Substitutions in a helical minibinder designed against bacterial plastocyanin

The starting design was a 69-residue minibinder that laid two helices across a patch of loops on bacterial plastocyanin, a copper-binding electron carrier. All structures and binding outcomes described here were computed, and none was checked by experiment.

Target sequence: MKPDKKTGLALTLLAALAAPLPAPAAAPAQVTVSIAGFAYGPAGLTVRPGTEVTWINHDQVPHTVTSRTGKPLASPALDTDDRYSHTFTQAGDFEYYCTVHPFMSGVVHVRQ

Starting binder sequence: DSVEELERRLRREFVRMLEEMTEIYMRLKEEAGRISEEAAREVFEFYKELLNRLGREFKELLRRIREAA

This is the structural model for those sequences.
Amino acid sequence: MKPDKKTGLALTLLAALAAPLPAPAAAPAQVTVSIAGFAYGPAGLTVRPGTEVTWINHDQVPHTVTSRTGKPLASPALDTDDRYSHTFTQAGDFEYYCTVHPFMSGVVHVRQ
Amino acid sequence: DSVEELERRLRREFVRMLEEMTEIYMRLKEEAGRISEEAAREVFEFYKELLNRLGREFKELLRRIREAA
């Protein structure tokens, strides 16, 4: 009588090594600053490194977004509905103003 | 030589004019502020309305120049 060899092999379940799925990449942060009524709205803005900030002019005259220190913000004259964007990669405080209307001022605080 | 070049020149001159008007406005607001803060606010509101109207008229002028070219 030959022994039955079929009974020993039915339960080899491989535990799949569950590698965690990679976390989904965070979408790049984006923030809009409105230029209206001869002001930046908001005038004070806090963002994290990697944030893209977009200024949009809603006034009927041109405005600029210009760093007081010359860098990194150096927009051209932004006519009505024109946009200017900058991505902030380094932490710090970035003061800016309008060269046409120097009483207009703002700041971007970039914080970890 | 082109309409585009003329338009760029006109925009630069307009910006220069706005810069000069800002200097005048700052003096007027300061003078009004010696009367009261309300007077300074009235000068600022007048200035904003004047400049927005001027900006609309300037863009209309540029549009007419482009159509005439």

On helix 1 of the binder, F14, V15, L18 and E19 covered the target's V61, P62 and V100, while R11 formed a salt bridge with target D79. Binder T22, Y25, M26, F44 and Y47 surrounded target F103. Along helix 2, Y47, K48 and L51 met target F38, and N52, R56 and K59 met target Q60. Each mutant carried one substitution and was compared with the working design, the best sequence up to that point.

The first mutant changed K to F at position 48 of the binder, where the lysine lay against target G37 and F38. This was predicted to weaken binding greatly. The phenylalanine touched the same residues, but binder N52 lost its hold on target Q60, suggesting that the rigid ring displaced helix 2.

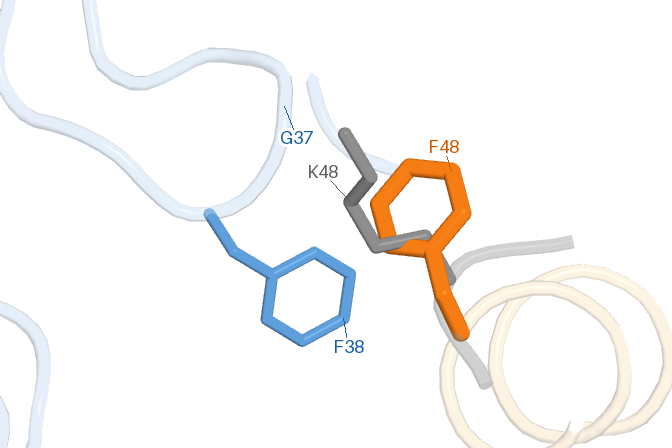
K to F at position 48 beside target G37 and F38, with the old side chain in gray, the new one in orange and target residues in blue. Only one of the repeated predictions is pictured each time, with dashes for its possible hydrogen bonds; only those that persist from model to model count as bonds in the text.

N to T at position 52 replaced an asparagine that touched target Q60 and hydrogen-bonded to its backbone. The modelled interaction was essentially unaffected, and N52 stayed. Threonine kept the contact without the hydrogen bond, which therefore seemed dispensable.

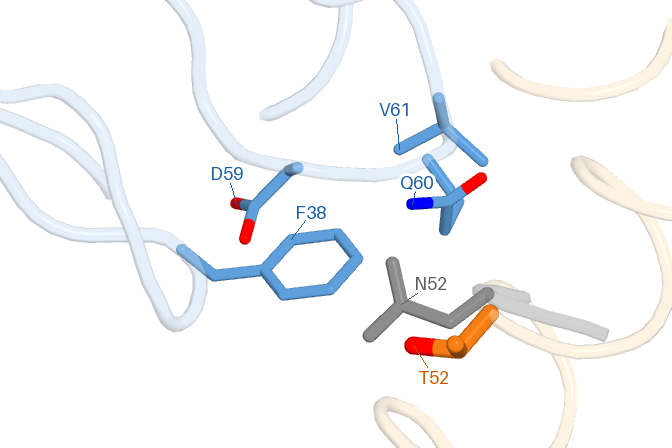
N to T at position 52, with target F38, D59, Q60 and V61.

L to Q at position 51 replaced a leucine resting on target F38. Predicted affinity increased, and this mutant became the working design. Glutamine still met F38 and added a hydrogen bond to target H101. Binder T22 also reached H101, while F14 left target P62. A slender side chain with a polar tip plausibly suited a spot bordered by both an aromatic ring and a histidine.

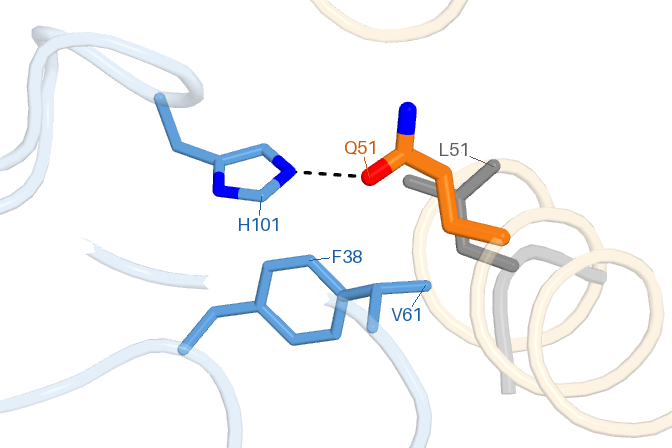
L to Q at position 51, with target F38, V61 and H101.

R to E at position 11 reversed the charge of the residue paired with target D79. The substitution was about neutral for computed affinity and was not kept. Glutamate made no lasting contact, but binder K59 took up a salt bridge with D79, perhaps compensating.

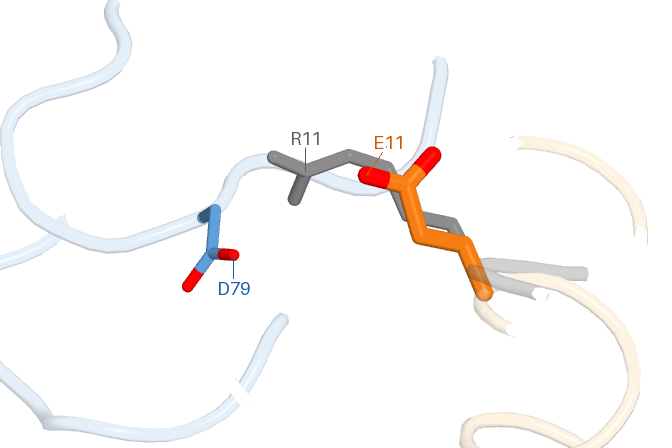
R to E at position 11, with target D79.

N to E at position 52 put an acid in place of the amide bonded to the backbone of target Q60. The mutant showed much the same predicted binding and was set aside. Glutamate still touched Q60, but lost the hydrogen bond and approached the negatively charged target D59. Its flexibility may have softened the repulsion.

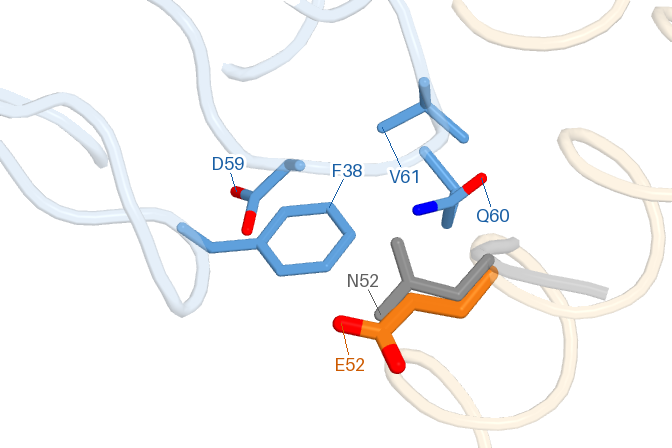
N to E at position 52, with target F38, D59, Q60 and V61.

R to V at position 56 shortened a side chain lying against target Q60. This left modelled binding about unchanged, so R56 remained. Valine also reached Q60, and binder K59 gained a hydrogen bond to that residue's backbone. The arginine's charge apparently mattered little.

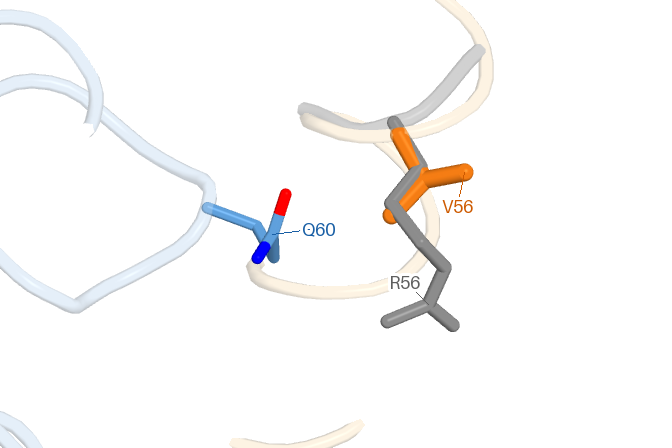
R to V at position 56, with target Q60.

M to Y at position 26 altered one of the residues around target F103. The predicted interaction was neither favoured nor disfavoured, and methionine was retained. Tyrosine touched F103 and hydrogen-bonded to its backbone, while binder T22 lost contact with target H101. Gain and loss may have cancelled.

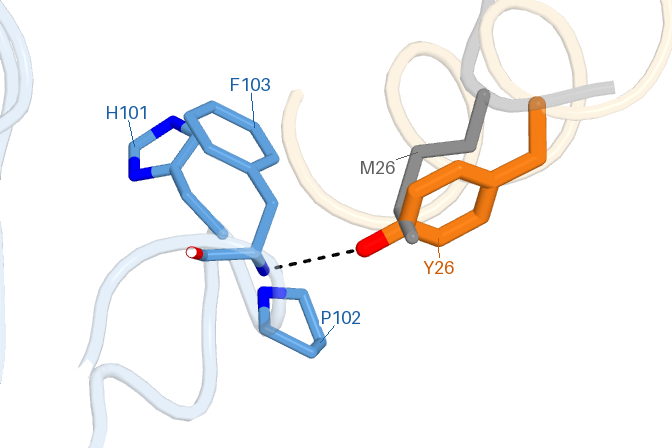
M to Y at position 26, with target H101, P102 and F103.

Q to V at position 51 removed the glutamine that touched target F38 and bonded to H101. Computed affinity held, and the working design kept Q51. Valine lacked the hydrogen bond but contacted both F38 and target V61, so a compact nonpolar fit seemed a workable alternative.

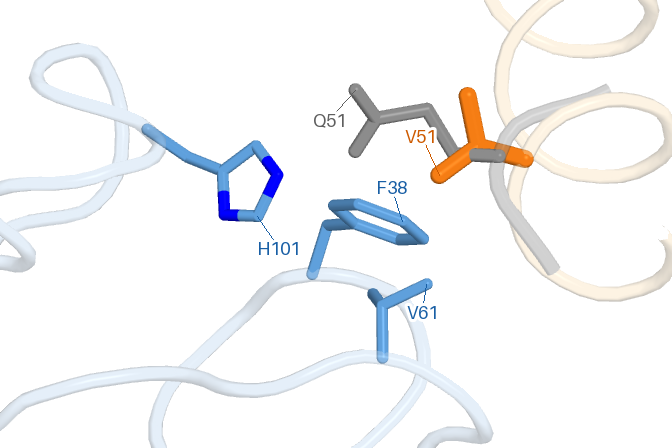
Q to V at position 51, with target F38, V61 and H101.

R to Y at position 56 exchanged the arginine alongside target Q60 for an aromatic residue. The substitution was roughly neutral for predicted affinity and was dropped. Tyrosine only grazed Q60, and binder K59 again bonded to the Q60 backbone. As with valine, this position seemed to contribute little.

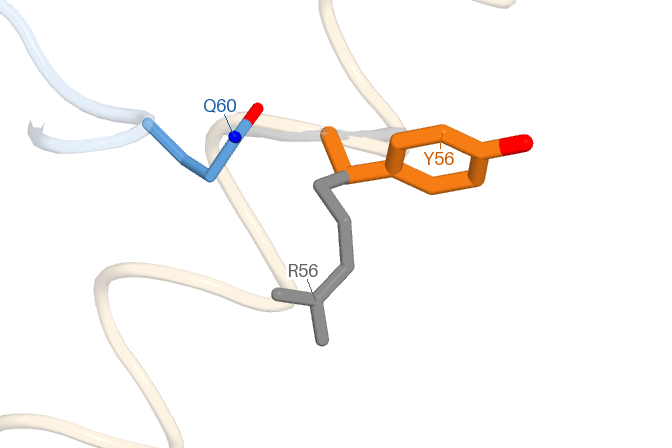
R to Y at position 56, with target Q60.

V to I at position 15 enlarged a side chain touching target P62. The mutant showed better predicted binding and became the working design, now carrying I15 and Q51. Isoleucine stayed on P62, and binder N52 gained contact with target F38. The extra carbon probably filled the space against the proline ring more completely.

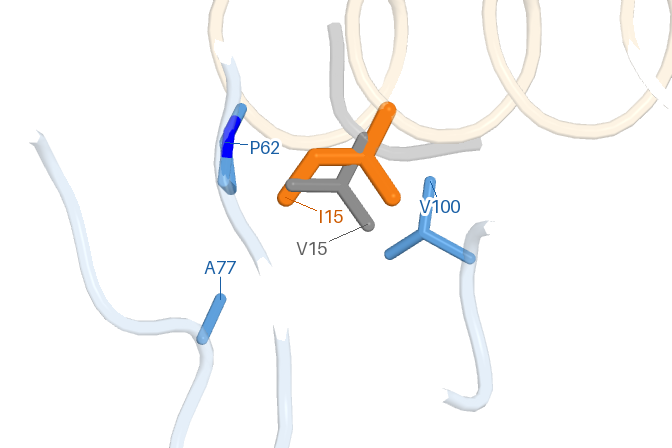
V to I at position 15, with target P62, A77 and V100.

Q to L at position 51 restored the original leucine in place of the glutamine that met target F38 and H101. This weakened modelled binding and was rejected. Leucine touched F38 without bonding to H101, and binder N52 left F38, although L18 and Y25 gained contacts with target P62 and F103, respectively. Leucine seemingly offered neither glutamine's hydrogen bond nor the contact with target V61 that valine had made.

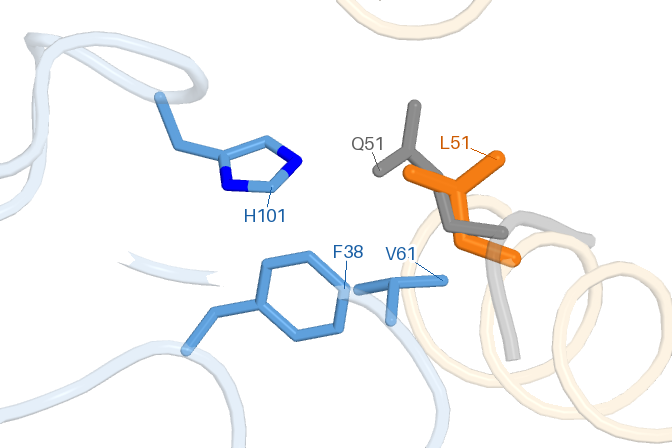
Q to L at position 51, with target F38, V61 and H101.

Q to R at position 51 placed a longer, charged residue where glutamine met target F38 and H101. The predicted interaction was strongly disfavoured, and Q51 stayed. The binder could no longer be placed reliably on the target, so no contacts could be assigned. Arginine was probably too large, or too costly to bury, in this largely nonpolar spot.

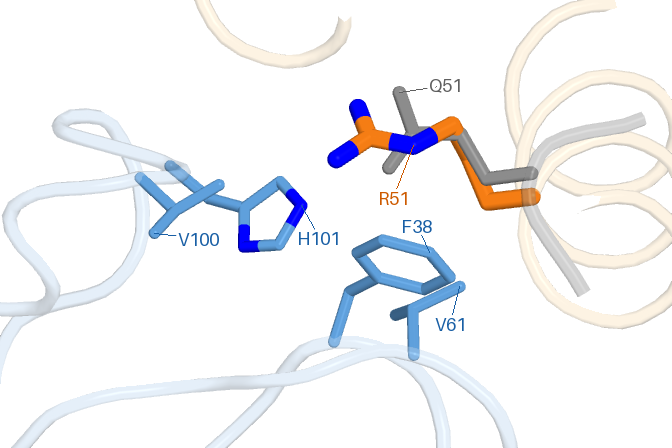
Q to R at position 51, with target F38, V61, V100 and H101.

K to E at position 59 replaced a lysine hydrogen-bonded to target Q60 and T80. Computed affinity decreased, and lysine was retained. Glutamate lost those bonds and sat near the acidic target D79, so missing hydrogen bonds and charge repulsion probably both contributed. Binder N52 also left target F38, while L18 gained target P62.

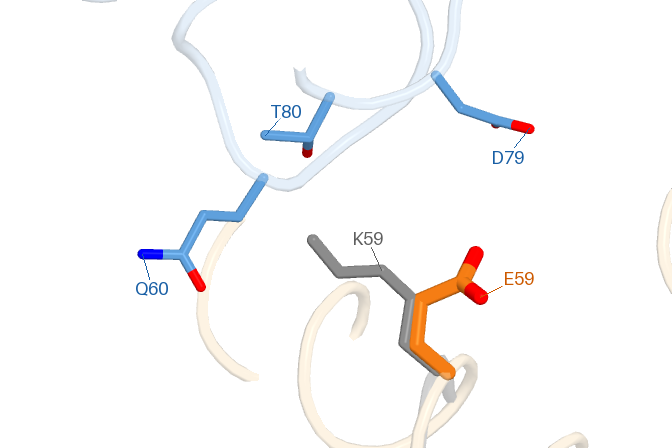
K to E at position 59, with target Q60, D79 and T80.

E to R at position 19 reversed the charge of a residue lying against target V100. The substitution was about neutral for predicted affinity and was not adopted. Arginine traded that contact for a hydrogen bond to the backbone of target T99, apparently an even exchange.

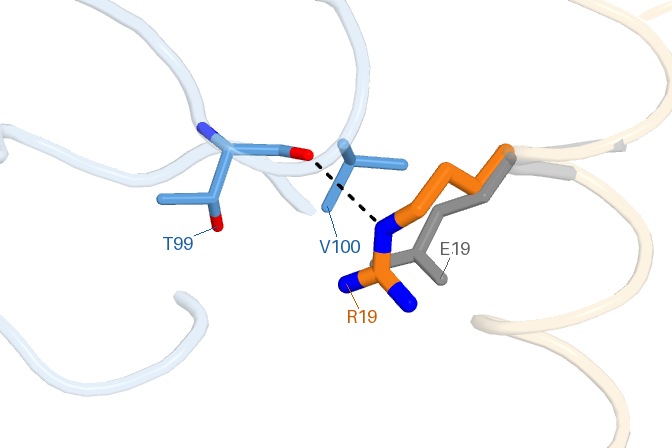
E to R at position 19, with target T99 and V100.

K to E at position 48 replaced the lysine that now touched only target F38. The mutant showed poorer modelled binding and was discarded. Glutamate contacted target G37 and F38. Binder F44 and Y47 gained contact with F38 and Y25 with target F103, while N52 left F38. These contacts did not readily explain the loss, though lysine's long, flexible chain may have suited this loop better than either an acid or a ring.

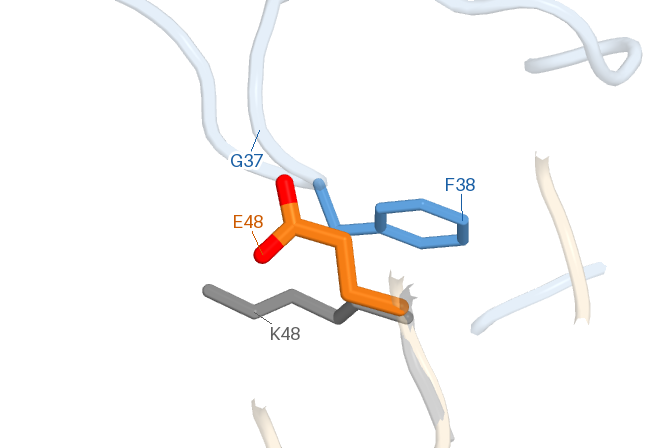
K to E at position 48, with target G37 and F38.

I to F at position 15 put an aromatic ring where isoleucine met target P62. This was predicted to weaken binding, and I15 remained. Phenylalanine reached target P62, T64, A77 and V100, but binder L18 lost V100 and gained P62. The site appeared to have room for slightly more than valine, whereas a ring disturbed the neighbouring packing.

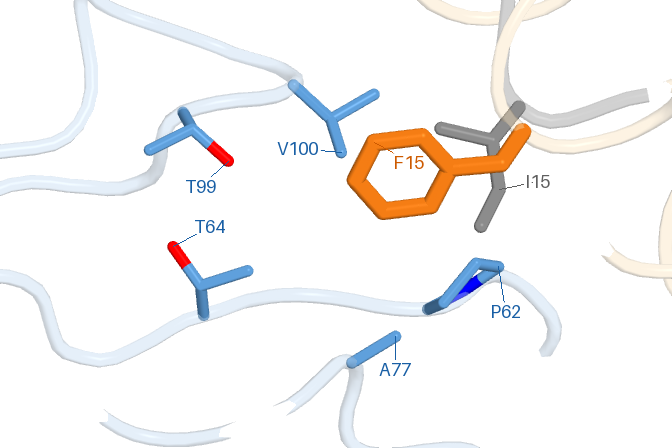
I to F at position 15, with target P62, T64, A77, T99 and V100.

R to K at position 11 replaced an arginine that now bonded to the backbone of target A77 as well as pairing with D79. The computed interaction was largely unaffected, and arginine stayed. Lysine made no persistent contact, and binder N52 left target F38. Together with the glutamate mutant, this suggested that the arginine's bonds added little.

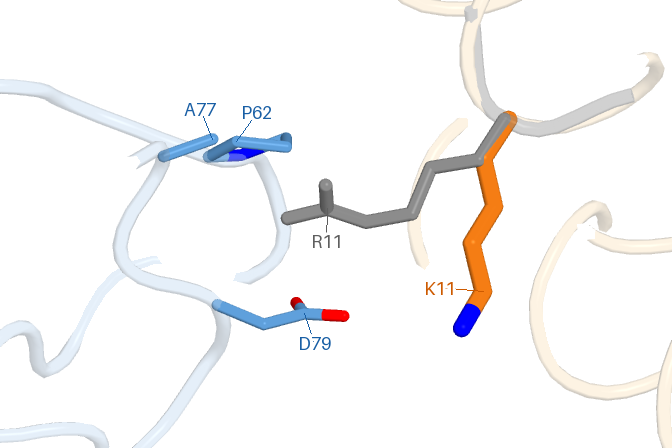
R to K at position 11, with target P62, A77 and D79.

K to A at position 29 trimmed a helix 1 lysine that had no stable contact with the target. Predicted affinity held, and the substitution was not kept. Alanine likewise stayed clear of the target, as expected outside the interface, although binder N52 lost contact with target F38.

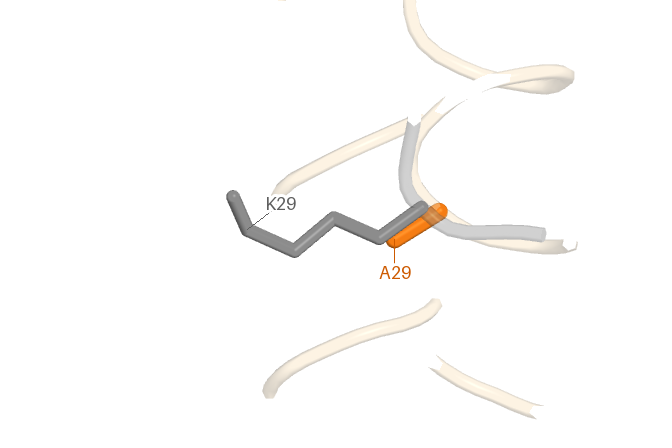
K to A at position 29, with no target residue near enough to be drawn.

F to L at position 44 replaced an aromatic residue resting against target F103. The substitution reduced modelled affinity and was rejected. Leucine still touched F103, while binder Y47 gained contact with target H101 and K48 bonded to the backbone of target G37. These additions apparently could not make up for the broader ring-to-ring contact of phenylalanine.

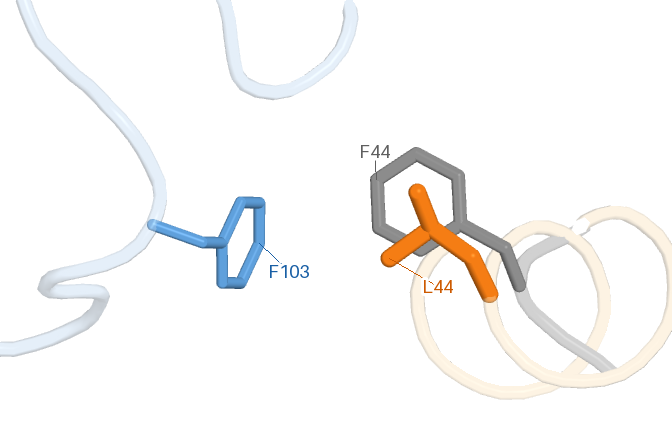
F to L at position 44, with target F103.

The best design overall combined L to Q at position 51 with V to I at position 15. It was predicted to bind far better than the starting design, with a confidently modelled interface.

Final binder sequence: DSVEELERRLRREFIRMLEEMTEIYMRLKEEAGRISEEAAREVFEFYKELQNRLGREFKELLRRIREAA

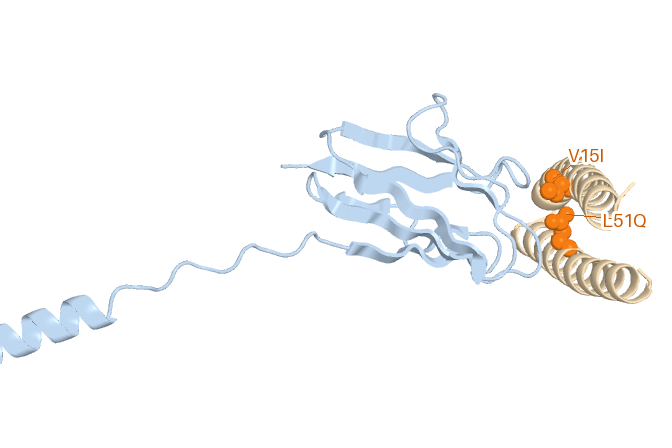
The final complex, with the target in pale blue, the binder in pale orange and the side chains that differ from the start as orange spheres.

The predictions favoured a binder that fitted closely over the target's nonpolar loop residues. They preferred isoleucine at binder position 15, against target P62, to the smaller valine or bulkier phenylalanine, and phenylalanine to leucine at position 44, against target F103. At position 51 they favoured glutamine, which touched target F38 and bonded to H101, with valine comparable. Lysine was preferred at position 48, beside target F38, and at position 59, where it bonded to target Q60 and T80 near the acidic D79. Binder L18, T22 and Y47 also lined the interface but were not varied, while positions 11, 19, 26, 29, 52 and 56 tolerated the substitutions tried. The choices most strongly disfavoured were phenylalanine at position 48 and arginine at position 51, with smaller predicted penalties that included leucine at 51 and glutamate at 48 or 59.